Side-chain changes in an antibody Fv against a SnoaL-like polyketide cyclase

The target is a bacterial SnoaL-like polyketide cyclase: MTNKELIKSFFYEGYGNKNYNFVLEHVAKDYVDHSPAGARSNEDAVGILKCVSNMFEGMNVEIMDIFEENGMVATRVKYDAIHAGECMGIQATGRHITFEALENFKIENGKIVESWGYWPNKEIEQLLQL

The starting Fv, with its heavy and light chains each numbered sequentially: VH: QVQLQESGPGLVKPSETLSLTCTVSGFSPGFYFYHWVRQAPGKGLEWLGVIDLDGDPIYNTPFTSRLTISVDTSKNQFSLKLSSVTAADTAVYYCARRAVGGELHWGQGTLVTVSS VL: EIVLTQSPDFQSVTPKEKVTITCRASQSVENMLHWYQQKPDQSPKLLIKHATTLESGIPSRFSGSGSGTDFTLTINSLEAEDAATYYCQQQYSHPYTFGQGTKLEIK

Structure prediction before any mutation:
Amino acid sequence: MTNKELIKSFFYEGYGNKNYNFVLEHVAKDYVDHSPAGARSNEDAVGILKCVSNMFEGMNVEIMDIFEENGMVATRVKYDAIHAGECMGIQATGRHITFEALENFKIENGKIVESWGYWPNKEIEQLLQL
Amino acid sequence: QVQLQESGPGLVKPSETLSLTCTVSGFSPGFYFYHWVRQAPGKGLEWLGVIDLDGDPIYNTPFTSRLTISVDTSKNQFSLKLSSVTAADTAVYYCARRAVGGELHWGQGTLVTVSS
Amino acid sequence: EIVLTQSPDFQSVTPKEKVTITCRASQSVENMLHWYQQKPDQSPKLLIKHATTLESGIPSRFSGSGSGTDFTLTINSLEAEDAATYYCQQQYSHPYTFGQGTKLEIK
């Protein structure tokens, strides 16, 4: 599996299919998430994905851009979902929301070891308050 | 500021079930892992298990047949049940919470004595 | 299961001395090791997270070092209030485990 294929599978399996065993297998035990979410293990990464699944139902992810150089995979990803649980202190609205995010991944020996992921949290909050 | 508080009977008879509840107050949004740890009198700390908001527990191996950890997100509570207790289960029981990427933050602890 | 072995089990110390407590893991826990202080009848209090990072509100006389299997908690210039039992704890894999504890008493 190429590094790009690994990252595509991570988004589809982790977010789309809720296949947390895939995440535990392909994210390093000492994984470092440099995003505000701040995961420090593959267990934490599953926790983040479960948090997202509790806030948003029917999550669909589409990779808009994907590039690789020297074991780093850079992505732009489009998320499409229903706001179905509490998010940012806002109770479920039932609204369909769409947003894009940027995330870079460092891969070593077939495992994700680090990431830098930035969701547009201000825009998401505004969409949830409509 | 978040606070964790254990509650439940302080005395349990041998062979019965020890049952405790941890109530979380000072709520903040986020995904958390909820732990139980115990300490027998004069002894060290022993990790019992963990549960997340989805209700997916992991138990320390010696306890897998006797221990049940559960969560009630509507009440901001998680609980411990330890069946078939003996005097060896006499301990201070702590609930604890950690955020993603974080470390354990502890409740006050509650002593449970197993005695006839 | 990852076993954490602390040294010493007990130490009687004089105020203002430097105290060193070690924790050895049976396998690498990388930097996922924490240090706690516990006083009688109290819950454990976090001192050092991820081997070296001082928790907010903890006096700077406490420091941590190490990675992998060998870790050290250092108290520079011990104060009377530091009399307590100290535990290392690994968060690398389940089950989470604690060292057996190091009790410090004031002479």
């Amino acid at each position: 599996m190429t590094n790009k294929e690994l990252i595509k599978s991570f988004f589809y399996e982790g977010y789309g299919n809720k296949n947390y065993n895939f995440v535990l297998e392909h994210v390093a035990k000492d994984y470092v998430d440099h995003s505000p979410a701040g995961a420090r293990s593959n267990e934490d990464a599953v926790g983040i994905l479960k948090c997202v699944s509790n806030m948003f139902e029917g999550m669909n992810v589409e990779i808009m851009d994907i590039f690789e150089e020297n074991g780093m995979v850079a992505t732009r990803v489009k998320y499409d979902a229903i706001h179905a649980g509490e998010c940012m202190g806002i109770q479920a609205t039932g609204r369909h929301i769409t947003f894009e995010a940027l995330e870079n991944f460092k891969i070593e020996n077939g495992k994700i070891v680090e990431s830098w992921g930035y969701w547009p949290n201000k825009e998401i909050e505004q969409l949830l308050q409509l | 500021q978040v606070q964790l508080q254990e509650s439940g009977p302080g005395l349990v008879k041998p062979s019965e079930t020890l049952s405790l509840t941890c109530t979380v107050s000072g709520f903040s949004p986020g995904f958390y892992f909820y732990h139980w740890v115990r300490q027998a009198p004069g002894k060290g700390l022993e990790w019992l298990g963990v549960i997340d908001l989805d209700g997916d527990p992991i138990y320390n191996t010696p306890f897998t047949s006797r221990l049940t950890i559960s969560v009630d997100t509507s009440k901001n509570q998680f609980s411990l049940k330890l069946s078939s207790v003996t005097a060896a289960d006499t301990a201070v029981y702590y609930c604890a919470r950690r955020a993603v990427g974080g470390e354990l933050h502890w409740g006050q602890g509650t002593l449970v004595t197993v005695s006839s | 299961e990852i076993v954490l072995t602390q040294s010493p089990d007990f130490q009687s110390v004089t105020p203002k001395e430097k105290v060193t407590i070690t924790c050895r893991a049976s396998q690498s826990v990388e930097n996922m090791l924490h240090w706690y202080q516990q006083k009688p009848d109290q819950s454990p209090k976090l001192l050092i997270k991820h081997a070296t990072t001082l928790e907010s509100g903890i006096p700077s006389r406490f420091s941590g070092s190490g990675s992998g299997t060998d870790f050290t908690l250092t108290i520079n210039s011990l104060e009377a209030e530091d009399a307590a039992t100290y535990y290392c704890q690994q968060q690398y894999s389940h089950p989470y485990t604690f060292g057996q504890g190091t009790k410090l008493e004031i002479k």

All structures and binding effects described here come from computational prediction, and none was measured in a lab.

Suppose the first step swaps in heavy D56->Q. Would that be an upgrade for binding?

Prediction: No, a downgrade. Heavy D56, in CDR-H2, forms a salt bridge with target K50. Glutamine is polar but uncharged, and the variant has no reliable modelled placement on the target. The missing charge is a likely cause. The starting design remains the current lead.

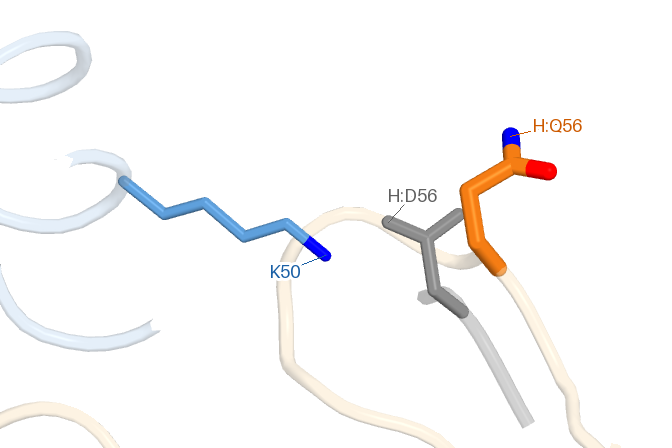
Heavy D56->Q beside target K50, with the old side chain in gray, the new one in orange and target residues in blue. Only one of the repeated predictions is pictured each time, with dashes for its possible hydrogen bonds; a bond that most other predictions lack is treated as absent in the text.

Would you expect heavy D56->G to improve, impair or maintain binding?

Prediction: It likely impairs it. Glycine removes the side chain that pairs with target K50 and may also loosen the loop. The model again cannot place the binder with confidence, and the change is dropped.

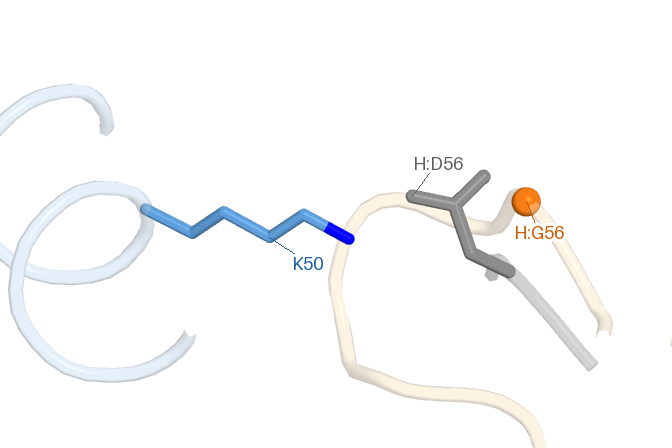
Heavy D56->G beside target K50.

Does the Fv bind the target better with heavy V100->W?

Prediction: No, far worse. Heavy V100, in CDR-H3, rests against target A39, D44 and I48, where a loop meets a helix. With tryptophan, no dependable complex emerges. Its double ring is probably too large for a spot that suits valine.

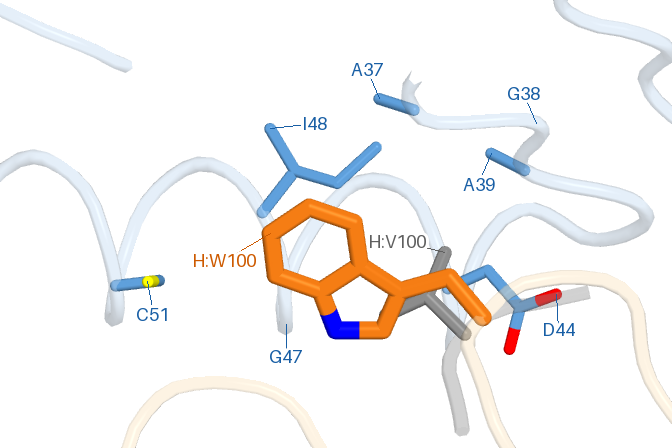
Heavy V100->W among target residues including A39, D44, G47 and I48.

Does the heavy F31->H variant hold on to the target more tightly?

Prediction: Seemingly not; its grip loosens. Heavy F31, in CDR-H1, lies along the target helix at G47, K50 and C51. Histidine offers a smaller, more polar ring, which plausibly covers this largely nonpolar patch less well. The variant's position is too uncertain to show new contacts, and phenylalanine stays.

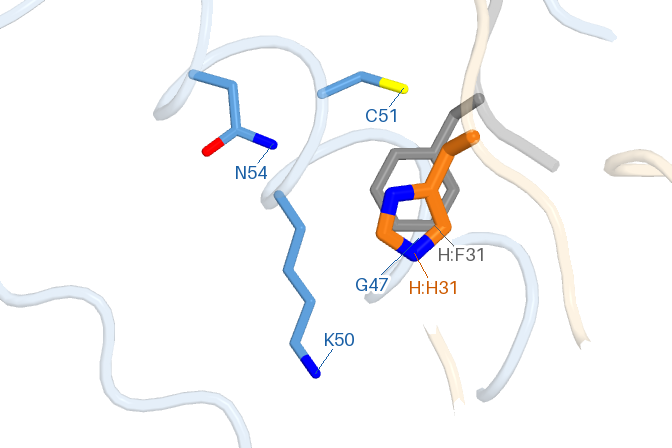
Heavy F31->H with target G47, K50, C51 and N54.

Does the heavy L53->V variant bind more tightly than the current lead does?

Prediction: Yes, far more tightly. Neither leucine nor valine keeps steady contact with the target at this CDR-H2 position. Elsewhere, light Y92 gains a backbone hydrogen bond to target K29, but the contacts do not readily explain so large a gain. Since the residue sits between heavy D52 and D54, which both meet target K50, a shorter side chain may help the loop settle. This variant becomes the current lead.

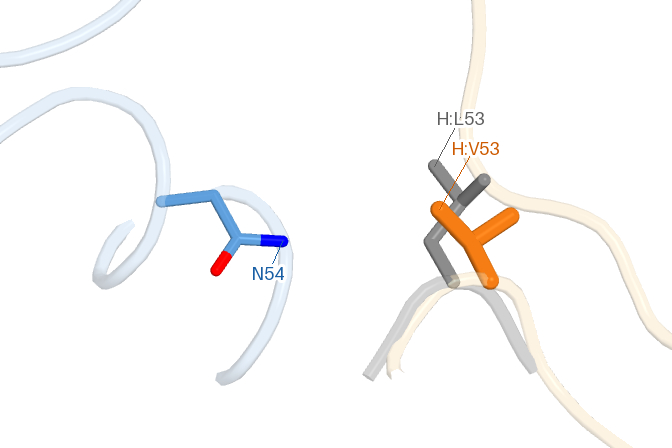
Heavy L53->V with target N54.

If we swap in heavy D54->T, does the binder hold on to the target any differently?

Prediction: Yes, its hold weakens. Heavy D54 leans against target K50 and hydrogen bonds to target N54. Threonine still touches the lysine but gives up the hydrogen bond, suggesting that its hydroxyl cannot stand in for the carboxylate. Farther away, light H94 comes to rest against target E43, while light Y92 loses its backbone bond to target K29. The lead keeps its aspartate.

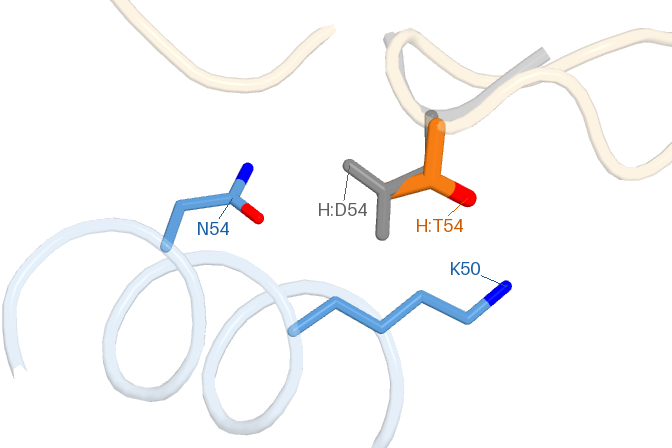
Heavy D54->T with target K50 and N54.

Suppose the next step brings in light Y96->W. Would that be an upgrade?

Prediction: Yes, an upgrade. In the current lead, light Y96 in CDR-L3 hydrogen bonds to target E43. Tryptophan loses that bond and makes no lasting target contact, so the contacts leave the gain unexplained. The larger ring might support the neighbouring loops from within the Fv. The change is carried forward alongside heavy L53->V.

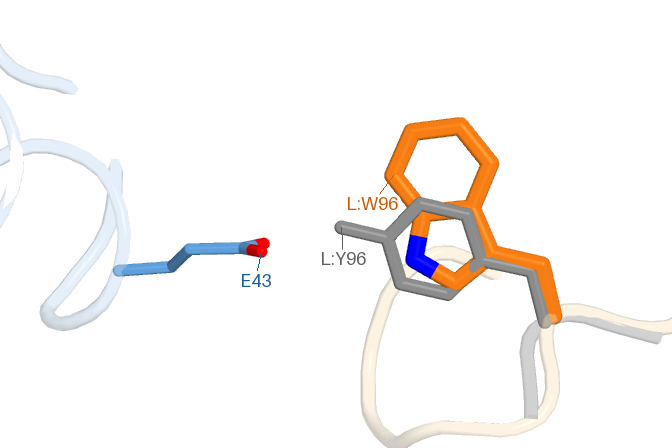
Light Y96->W with target E43.

Is heavy D56->L likely to improve, impair or maintain binding?

Prediction: It likely impairs it, and badly. Leucine cannot form the salt bridge to target K50 and finds no steady partner of its own. Heavy F31 also loses touch with target K50, heavy V100 with target G47, and light H94 loses its hydrogen bond to target E43. These scattered losses suggest that the salt bridge helps seat the whole binder. The lead is unchanged.

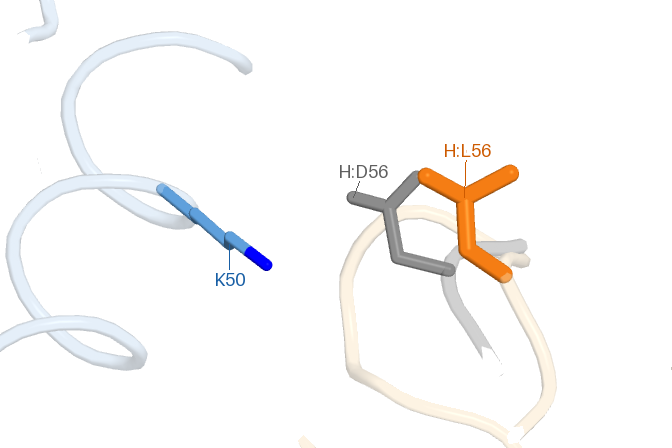
Heavy D56->L beside target K50.

Is binding any better with heavy V100->D?

Prediction: No, far worse. In the current lead, heavy V100 nestles against target A39, D44, G47 and I48. Aspartate would bring a negative charge into this mostly nonpolar spot, next to the already negative target D44, and the model finds no convincing bound arrangement. Together with the tryptophan step, this suggests that both size and polarity matter here.

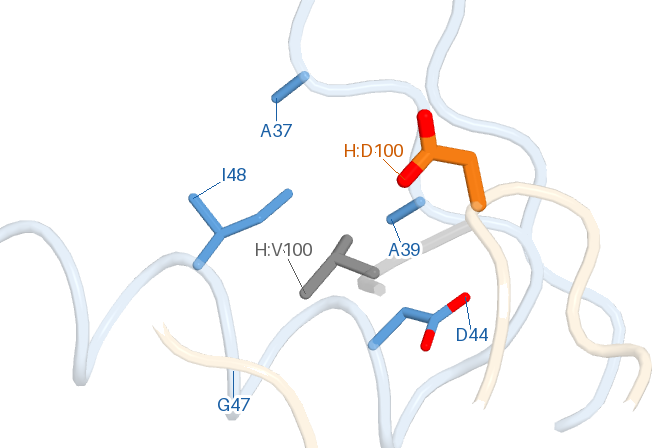
Heavy D100 from the V100->D variant, laid onto the earlier design's pose, with target A37, A39, D44, G47 and I48.

Does the heavy D56->N variant grip the target more tightly?

Prediction: Seemingly not; its grip loosens sharply. Asparagine has nearly the shape of aspartate but lacks the charge for a salt bridge with target K50, and the variant cannot be placed reliably. This is the clearest hint that the charge itself matters. Aspartate stays.

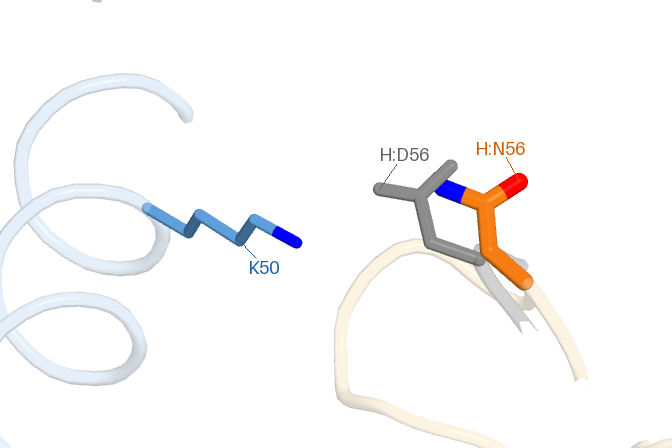
Heavy D56->N beside target K50.

Does heavy G101->K give tighter binding than the current lead has?

Prediction: No, much weaker binding. Heavy G101, in CDR-H3, hydrogen bonds through its backbone to target D44. A lysine near an aspartate might seem attractive, but no trustworthy complex results. The close backbone approach probably leaves little room for a side chain, or needs a bend that glycine makes most easily.

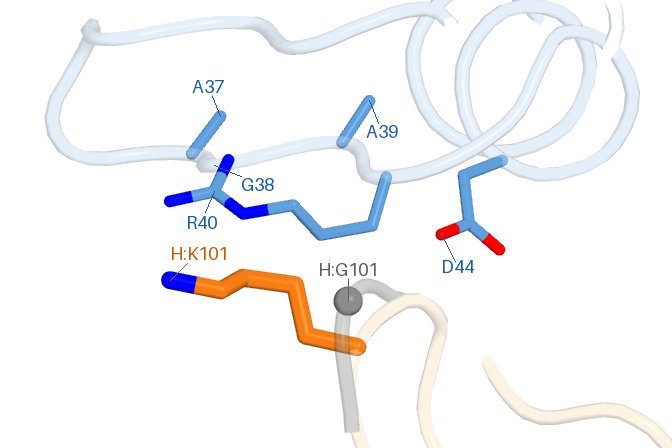
Heavy G101->K with target A37, G38, A39, R40 and D44.

If we swap in light Y92->E, does the binder hold on any differently?

Prediction: Yes, it holds less well. Light Y92, in CDR-L3, lies against target K29 and makes a backbone hydrogen bond to it. Glutamate keeps both interactions, so the contacts alone do not account for the drop. The broad ring may simply cover the lysine's carbon chain better, and the lead retains it.

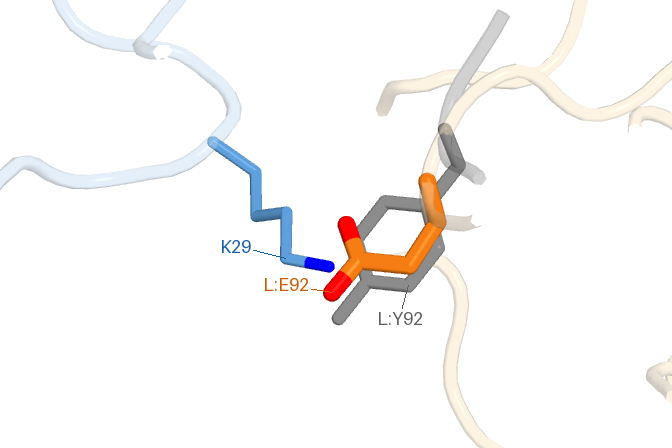
Light Y92->E beside target K29.

Suppose heavy D56->M goes in. Would that be an upgrade for binding?

Prediction: No, a large downgrade. Methionine is long and flexible, yet it replaces the salt bridge to target K50 with no stable contact. Nearby, heavy D54 loses its hydrogen bond to target N54. As with the other uncharged replacements here, the lost charge pair is the likely cause, and the change is set aside.

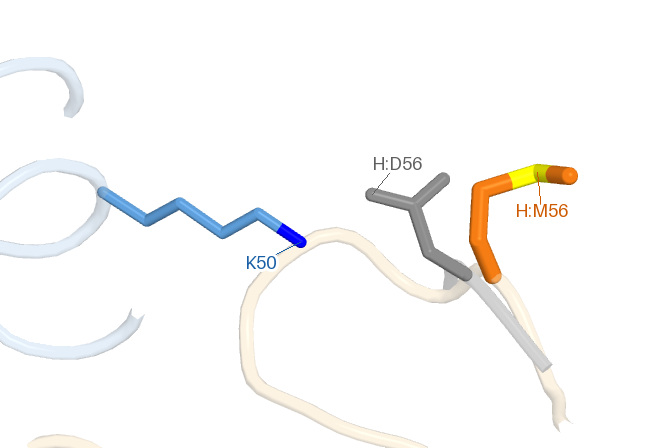
Heavy D56->M beside target K50.

What is your estimate for light E30->R: does it improve, impair or maintain binding?

Prediction: It likely improves it. Light E30, in CDR-L1, holds a negative charge close to the negative target D30. Arginine instead rests against that aspartate and forms a salt bridge with it. Turning repulsion into attraction appears to outweigh the loss of the backbone bond between light Y92 and target K29. The change joins the current lead.

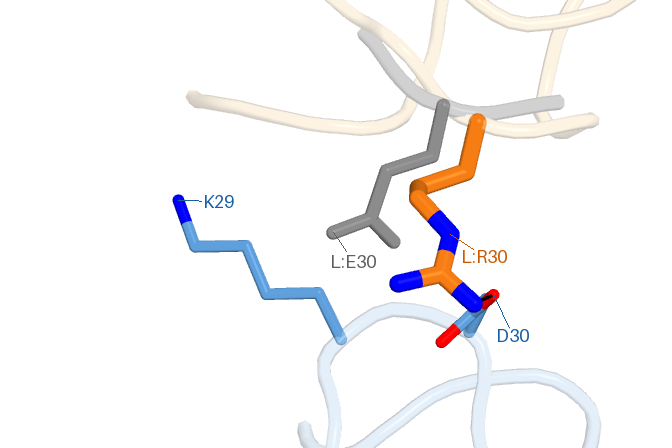
Light E30->R with target K29 and D30.

Does the Fv bind better with light H94->Y?

Prediction: No, about the same. Light H94, in CDR-L3, hydrogen bonds to target E43. Tyrosine does so too and adds some packing against the same residue, with no clear benefit. Either polar ring seems to serve, and the lead keeps histidine.

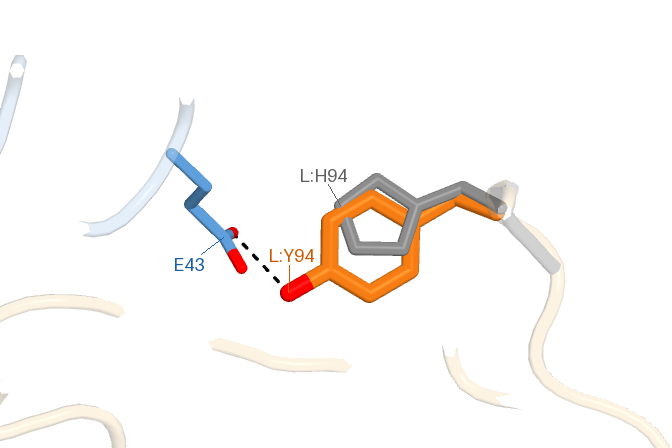
Light H94->Y beside target E43.

Does the light M32->F variant hold on to the target more tightly?

Prediction: Seemingly not; its grip becomes much looser. Light M32, in CDR-L1, fits against target K29 and D30. Phenylalanine still touches target D30 but trades K29 for S41. A rigid ring may be unable to follow this loop surface as flexible methionine does, so methionine stays.

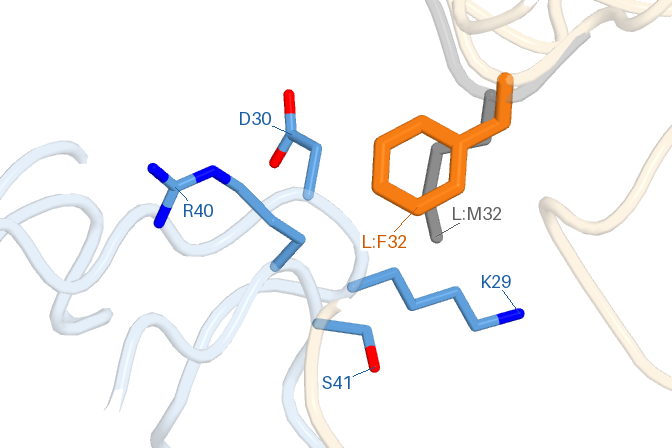
Light M32->F with target K29, D30, R40 and S41.

Does the heavy G101->L variant bind more tightly than the current lead does?

Prediction: No, far less tightly. Where glycine makes its backbone hydrogen bond to target D44, leucine leaves the model without a credible bound position. A nonpolar side chain fares as poorly as the charged lysine, which points to limited space or backbone shape as the cause. The change is not kept.

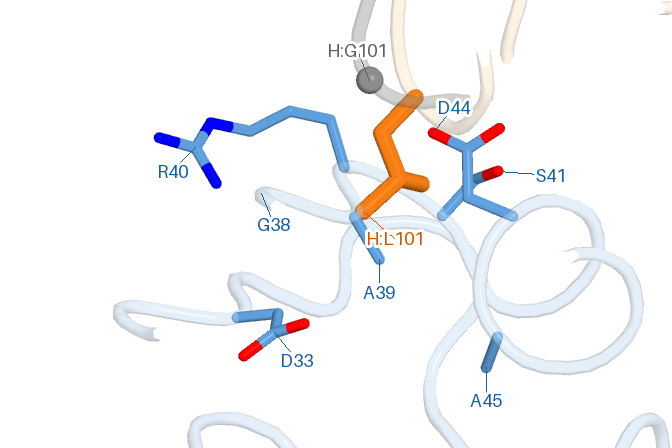
Heavy G101->L, laid onto the earlier design's pose, with target residues including G38, A39, R40, S41 and D44.

The best design of the series carries heavy L53->V / light E30->R / light Y96->W. It is predicted to bind far better than the start, and its interface is modelled with confidence.

Its sequence is: VH: QVQLQESGPGLVKPSETLSLTCTVSGFSPGFYFYHWVRQAPGKGLEWLGVIDVDGDPIYNTPFTSRLTISVDTSKNQFSLKLSSVTAADTAVYYCARRAVGGELHWGQGTLVTVSS VL: EIVLTQSPDFQSVTPKEKVTITCRASQSVRNMLHWYQQKPDQSPKLLIKHATTLESGIPSRFSGSGSGTDFTLTINSLEAEDAATYYCQQQYSHPWTFGQGTKLEIK

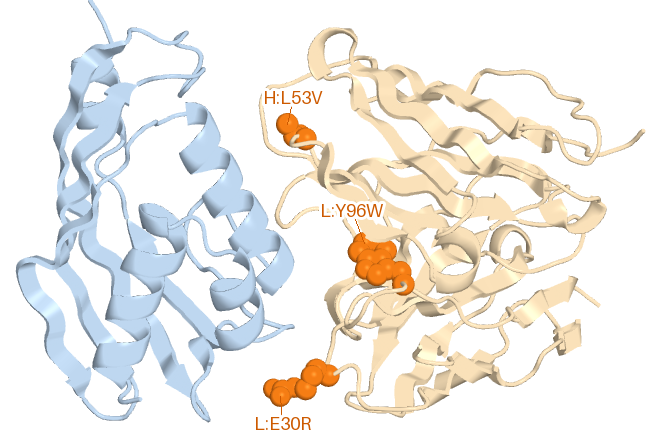
The whole final complex, with the target in pale blue, the binder in pale orange and the side chains that differ from the start as orange spheres.

So what does this target want from a binder? Around target K50, the predictions favor acidic side chains. Heavy D52 and D56 form salt bridges to the lysine, while heavy D54 touches it and hydrogen bonds to target N54. Every uncharged replacement tried at heavy 54 or 56 lowers predicted binding.

Along the same target helix, the predictions favor a close fit: a nonpolar ring at heavy 31, a compact hydrophobic residue at heavy 100, and glycine at heavy 101, whose backbone reaches target D44. Heavy R98 pairs with target D44 and light H50 rests on target R40, although these, like heavy D52, are never varied.

On the light chain, the predictions favor a positive charge at position 30 facing target D30, flexible methionine at 32, tyrosine at 92 against target K29, and a hydrogen-bonding ring, histidine or tyrosine, at 94 for target E43. They also favor valine at heavy 53 and tryptophan at light 96, though neither steadily touches the target. They argue against removing the acids near target K50, putting great bulk or a negative charge at heavy 100, adding a large side chain at heavy 101, placing phenylalanine at light 32, or facing target D30 with another acid.